The target was Spore coat protein U domain-containing protein from Aliidiomarina minuta.

Target sequence: MKKLTLALAVSALVAGSSALAQTSDTVTFSGSIPAMCTLNLNDLLAPGALDLSAGAAFQKVAGVGIWCNDGLGFADVTYTTNTPGGGHGLIGLVTGDTIQYEGRVQGIGGSVYVPPINGATVSQIAGNNMAGNHVYSDLEIRPNTNGFEAADTYTGVIDISVAPQ

Starting binder: GEILFRKRKDHVEIRLSGASESLFEKVKEVGRKYPGVEVELEPEPGSDPGSYEIFVKIPKSLPIAEIRRVINEVVAEFDAYEAQ

In silico complex, binder last:
Amino acid sequence: MKKLTLALAVSALVAGSSALAQTSDTVTFSGSIPAMCTLNLNDLLAPGALDLSAGAAFQKVAGVGIWCNDGLGFADVTYTTNTPGGGHGLIGLVTGDTIQYEGRVQGIGGSVYVPPINGATVSQIAGNNMAGNHVYSDLEIRPNTNGFEAADTYTGVIDISVAPQ
Amino acid sequence: GEILFRKRKDHVEIRLSGASESLFEKVKEVGRKYPGVEVELEPEPGSDPGSYEIFVKIPKSLPIAEIRRVINEVVAEFDAYEAQ
Repeated sequence: MKKLTLALAVSALVAGSSALAQTSDTVTFSGSIPAMCTLNLNDLLAPGALDLSAGAAFQKVAGVGIWCNDGLGFADVTYTTNTPGGGHGLIGLVTGDTIQYEGRVQGIGGSVYVPPINGATVSQIAGNNMAGNHVYSDLEIRPNTNGFEAADTYTGVIDISVAPQ
Repeated sequence: GEILFRKRKDHVEIRLSGASESLFEKVKEVGRKYPGVEVELEPEPGSDPGSYEIFVKIPKSLPIAEIRRVINEVVAEFDAYEAQ
């Protein structure tokens, strides 16, 4: 038992040392931080403020801020139109009528993509662990209206998720 | 146009779509300031003549701060071009 116990104790602590006393040794310890990105929204358009008049221009509905914990700070951002009952578009709460819309993201550097397609993923520049905070892009919506839409309250939902590249 | 960022094995890639030869010249000037940065011009697939893609390849051997400066300067040129 003593040989086995001594062999385990000595082998676990100092491989390659003989039975002689030691003058130094090493303790190694470690941990990890997984890659991650965070999302922050600002400048949310007030409820009911979306302009649905015929020919309305692109309107900012939110600022989308991205920060990643690596030195390069790139993110894959997924925009999913998740309107209840319609999946894509603005839905009238009383009528159930649908107003289609175009979406885009206007970012630092003028990044523009064709409207948020359900599950569409785009590359966005993010803040990084070296140089600051969230970097914001504008999420913009343009309703495709012609002036014949029924009176109602029209609601849309966009789910946003972020992942490190 | 659009801007895409990708990490590759040995470099960071920026792709600018909806670009022009005039934007390419400005982006080349940015690239010349940094060792090993390559800037290429290609016709944009499936688009009208005179529409281009620009590829910027930034070696990962540069210090991270310099990689970010290249990105910021390219983004600034693209933003100015898009605002015309």

All structures here were computed rather than measured, so read every effect on binding as a prediction.

## Mutant 1

Ile71Val, in the binder's second helix, strengthened predicted binding. Isoleucine had packed against target Phe74, while the shorter valine met both Phe74 and Ile125, perhaps by letting the helix settle closer. Binder Lys7 lost a backbone hydrogen bond to target Gln165, but this mutant still became the template.

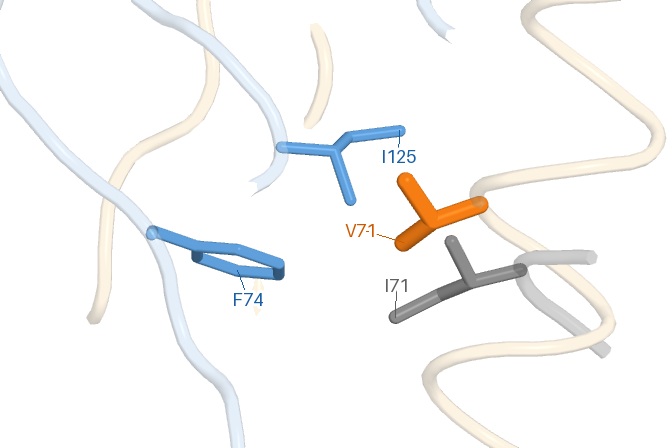
Ile71Val beside target Phe74 and Ile125, with the old side chain gray, the new one orange and target residues blue. Here and below, any dashes link polar atoms that lie close in one sampled model; the text goes by what most predictions agree on, which may be fewer bonds.

## Mutant 2

The Phe5Val/Arg6Ser variant was expected to bind more weakly than the template. In the binder's first strand, Phe5 had lain against target Phe74 and Ser123 through Ile125, and Arg6 had formed a salt bridge with target Asp76. Removing both ring and charge left no reliable pose, and either loss could have been responsible.

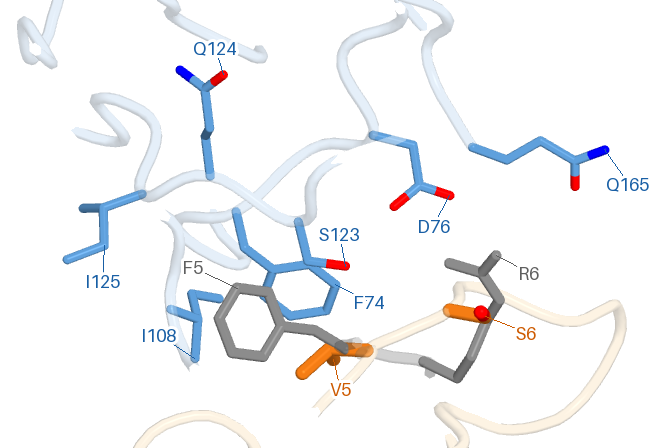
Phe5Val/Arg6Ser with target Phe74, Asp76, Ser123, Ile125 and nearby residues.

## Mutant 3

Next modeled was Lys7His/Val71Ala, which appeared to impair binding severely. Binder Lys7 had paired with target Asp70 and leaned on Leu72 and Phe74. Histidine is shorter and mostly uncharged, and alanine offers less surface than valine, so both edits may have hurt. The binder could not be placed confidently.

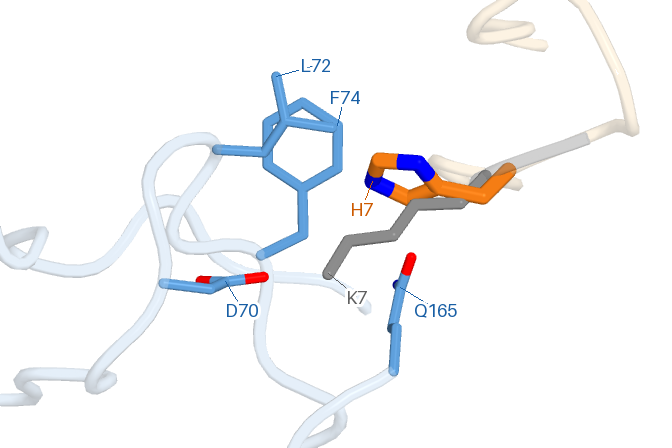
Lys7His laid onto the template's pose, with target Asp70, Leu72, Phe74 and Gln165.

## Mutant 4

The takeaway for Ile67Trp was that predicted binding deteriorated sharply. Ile67, on the binder's second helix, had rested on target Leu72. No dependable pose emerged with tryptophan, suggesting that its large ring did not fit there.

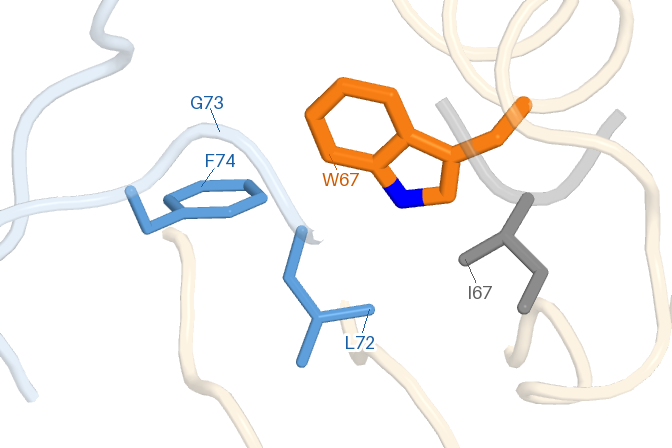
Ile67Trp with target Leu72, Gly73 and Phe74.

## Mutant 5

Ile67Asp/Asp79Tyr, both in that helix, greatly weakened predicted binding and left the pose uncertain. The first edit put a charge where isoleucine had met the greasy target Leu72, a likely penalty. The second replaced an aspartate that had hydrogen-bonded to target Ser111, so the blame could not be assigned.

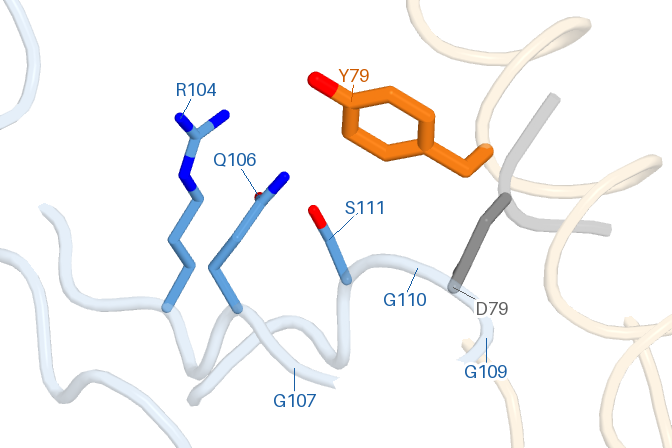
Asp79Tyr with target Gly110, Ser111 and nearby residues.

## Mutant 6

The Phe78Tyr variant was predicted to bind on par with the template. The binder's phenylalanine had packed on target Ser111, which tyrosine only grazed, and binder Val12 lost touch with target Leu72. The added hydroxyl apparently offered nothing, and the template stayed.

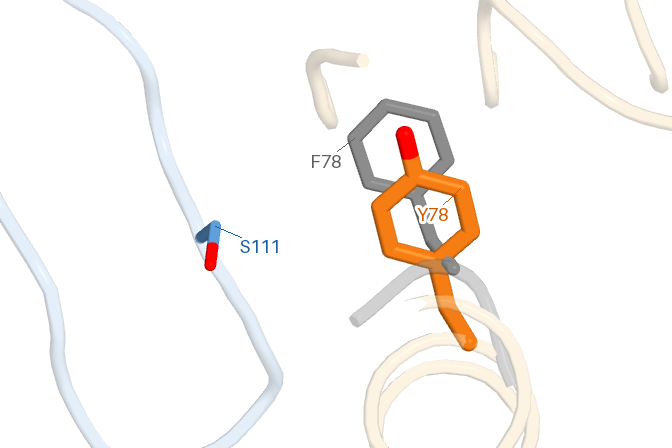
Phe78Tyr with target Ser111.

## Mutant 7

Modeling Leu4Gly/Ile64Leu appeared to leave binding about unchanged. Binder position 4 only brushed target Ser123 either way, while Leu64 added target Leu72 to the existing Gly71 contact. Binder Lys7 regained its bond to target Gln165, but binder Arg68 lost two hydrogen bonds to the target backbone. Gains and losses may have canceled, and neither edit was kept.

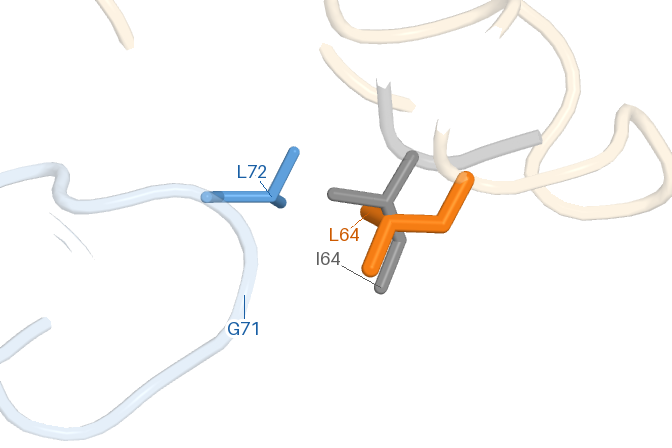
Ile64Leu with target Gly71 and Leu72.

## Mutant 8

For Leu4Pro/Lys7Arg, predicted binding fell steeply, with no trustworthy pose. Proline lacks a backbone NH and could have distorted the binder's first strand. Arginine kept the charge that had paired with target Asp70, but its broader tip may have fit poorly beside target Leu72 and Phe74.

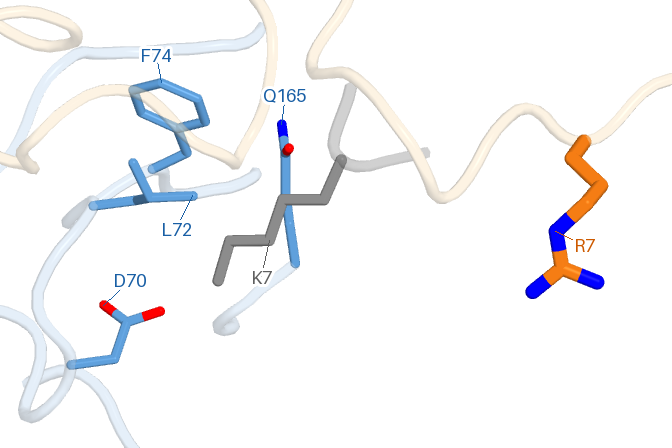
Lys7Arg laid onto the template's pose, with target Asp70, Leu72, Phe74 and Gln165.

## Mutant 9

Phe5Leu/Arg68Asn, spanning the binder's strand and helix, weakened predicted binding and gave no convincing pose. Leucine was still hydrophobic but lacked the flat ring that had met target Phe74. Asparagine was probably too short to replace Arg68's hydrogen bonds to the backbone of target Leu72 and Ala126.

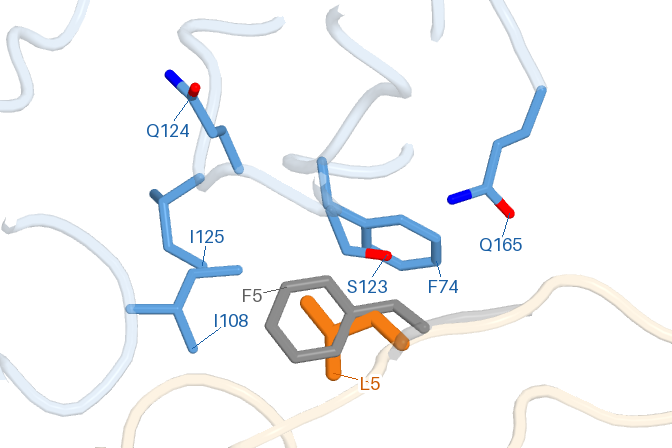
Phe5Leu with target Phe74, Ser123, Gln124, Ile125 and nearby residues.

## Mutant 10

The Ile64Gln/Val71Ile variant was expected to bind less well than the template, and its pose was unresolved. Glutamine replaced a binder side chain that had touched target Gly71, with unclear effect. Restoring Ile71 undid the earlier gain beside target Ile125, which plausibly explained part of the drop.

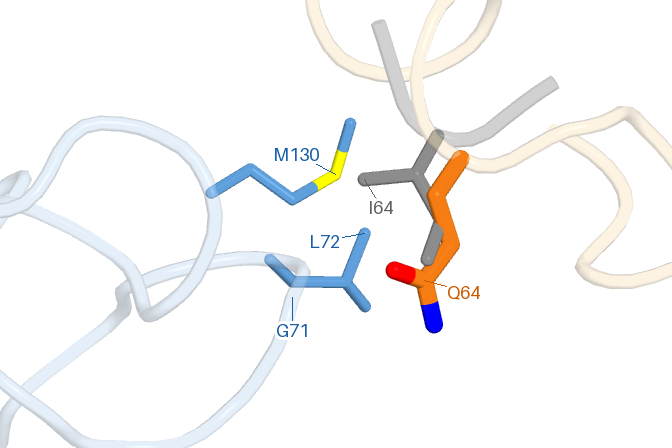
Ile64Gln with target Gly71, Leu72 and Met130.

## Mutant 11

Ile3Arg/Leu4Gln, once modeled, appeared to enhance binding greatly. Both of the binder's old side chains had hardly reached target Ser123. Arg3 now hydrogen-bonded to its backbone, while Gln4 bonded to Ser123, bonded to the backbone of target Thr121 and packed on Val122. Long polar side chains seemed to suit this exposed stretch of target backbone, though their contributions were not separated. Binder Asn72 and Asp79 also picked up target Ile125 and Val112, respectively. This became the template.

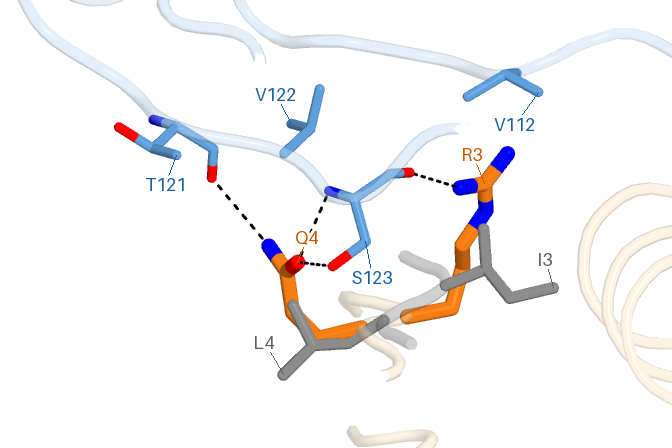
Ile3Arg/Leu4Gln with target Val112, Thr121, Val122 and Ser123.

## Mutant 12

The upshot of Arg68Tyr was poorer predicted binding. The binder's tyrosine packed on target Leu72, Phe74 and Ile125 and hydrogen-bonded to the Gly73 backbone. However, arginine's bonds to the target Leu72 and Ala126 backbones disappeared, as did binder Asn72's contact with target Ile125. The extra packing apparently could not replace a polar bridge between two target loops.

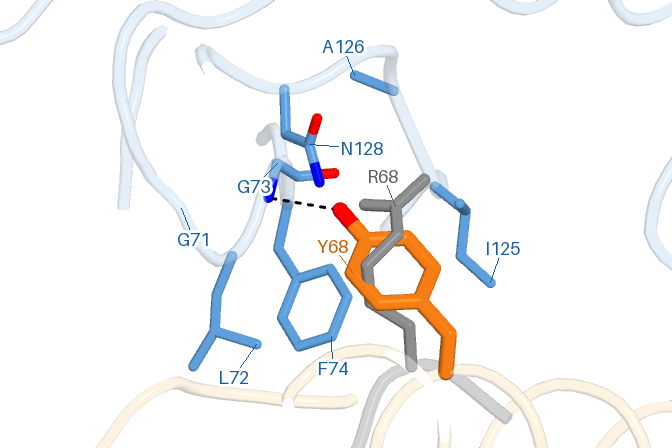
Arg68Tyr with target Leu72, Gly73, Phe74, Ile125, Ala126 and nearby residues.

## Mutant 13

Ile64Asn/Ala76Leu, both on the binder's second helix, strengthened predicted binding. Asn64 stayed against target Gly71 and Leu72 but gave up Met130. Leu76 reached target Ser111, where alanine had made no lasting contact, and binder Arg68 gained packing on target Leu72. The added reach may have helped, but neither edit was tested alone. Both entered the template.

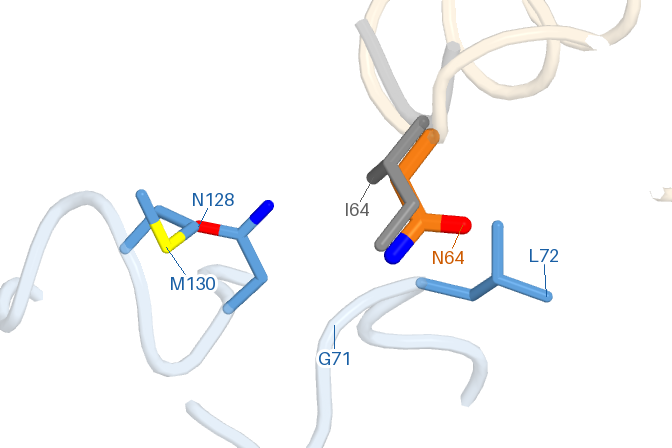
Ile64Asn with target Gly71, Leu72, Asn128 and Met130.

## Mutant 14

The Gln4Val/Arg6Asn variant was predicted to bind far more weakly than the template. Valine's side chain could not replace the binder's hydrogen bonds to target Thr121 and Ser123, and asparagine lost the salt bridge to target Asp76. Binder Lys7 also let go of target Gln165, suggesting that the whole strand had loosened.

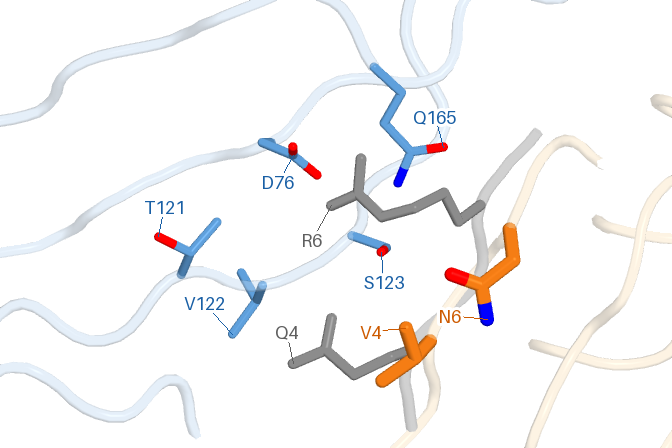
Gln4Val/Arg6Asn with target Asp76, Thr121, Val122, Ser123 and Gln165.

## Mutant 15

In the model, Leu62Ile/Asn72Ala left binding essentially unaffected. Binder loop position 62 had no stable target contact either way. Alanine only skimmed target Ile125, where asparagine had packed, so that contact was probably minor. The template was retained.

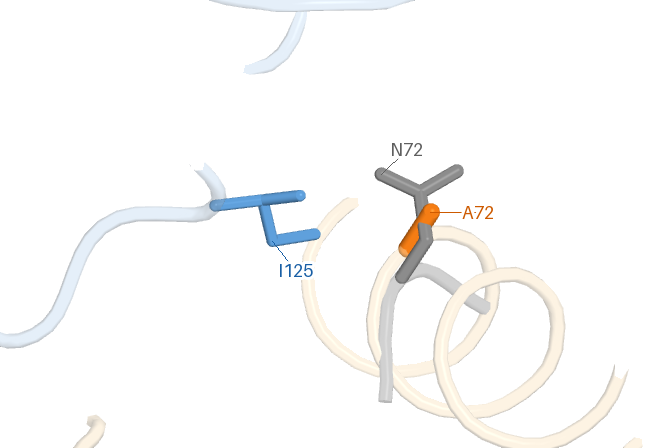
Asn72Ala with target Ile125.

## Mutant 16

With Phe5Ser/Asn64Tyr, predicted binding deteriorated badly and no credible pose remained. Serine stripped away the binder ring that had covered target Phe74 and Ile125, while tyrosine may have crowded the target loop at Gly71 and Leu72. Either could have accounted for the loss.

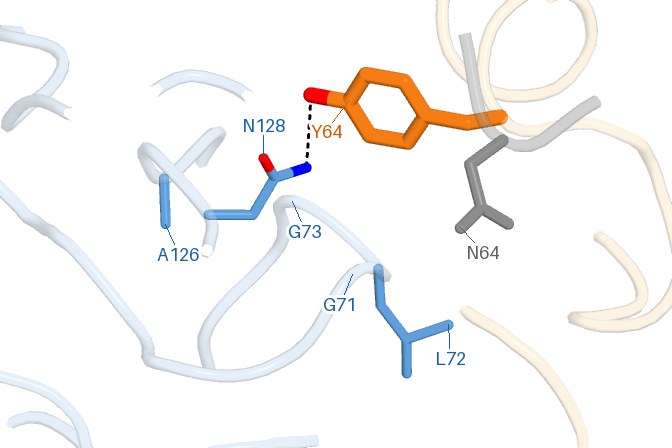
Asn64Tyr with target Gly71, Leu72, Gly73, Ala126 and Asn128.

## Mutant 17

Leu16Met/Lys57Tyr, in the binder's second and fourth strands, left predicted binding about where it was. Neither position engaged the target consistently before or after, which likely explained the indifference. The edits were not kept.

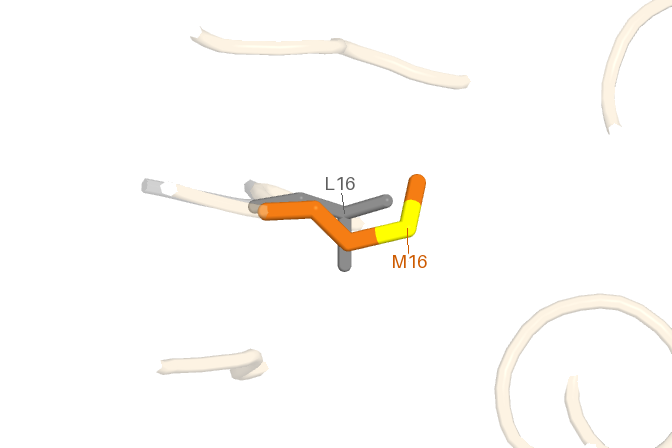
Leu16Met, with no target residue close enough to be drawn.

## What the predictions favored

The best design was mutant 13, carrying Ile3Arg/Leu4Gln/Ile64Asn/Ile71Val/Ala76Leu. It had a confidently modeled interface and was predicted to bind far better than the start.

Final binder: GERQFRKRKDHVEIRLSGASESLFEKVKEVGRKYPGVEVELEPEPGSDPGSYEIFVKIPKSLPNAEIRRVVNEVVLEFDAYEAQ

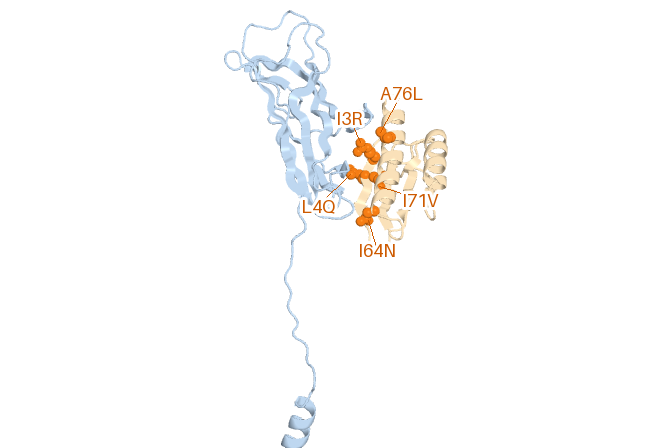
The final complex, with the target pale blue, the binder pale orange and side chains that differ from the start as orange spheres.

In the binder's first strand, the predictions favored long polar residues at positions 3 and 4, with Gln4 bonding to target Thr121 and Ser123. Arg3 ended up against target Tyr113. They also favored aromatic Phe5 against target Phe74 and Ile125, and positive Arg6 and Lys7 opposite target Asp76 and Asp70. Every mutant that altered positions 5 to 7 fared worse, though each carried two edits.

On the binder's second helix, they favored modest hydrophobic side chains, with Ile67 on target Leu72 and Val71 on target Phe74 and Ile125. Arg68 suited the target backbone at Leu72 and Ala126, and Asn64 with Leu76 helped as a pair. The clearest things to avoid were tryptophan at binder position 67 and tyrosine at 68, followed by edits that stripped the first strand of its ring, charges or hydrogen bonds.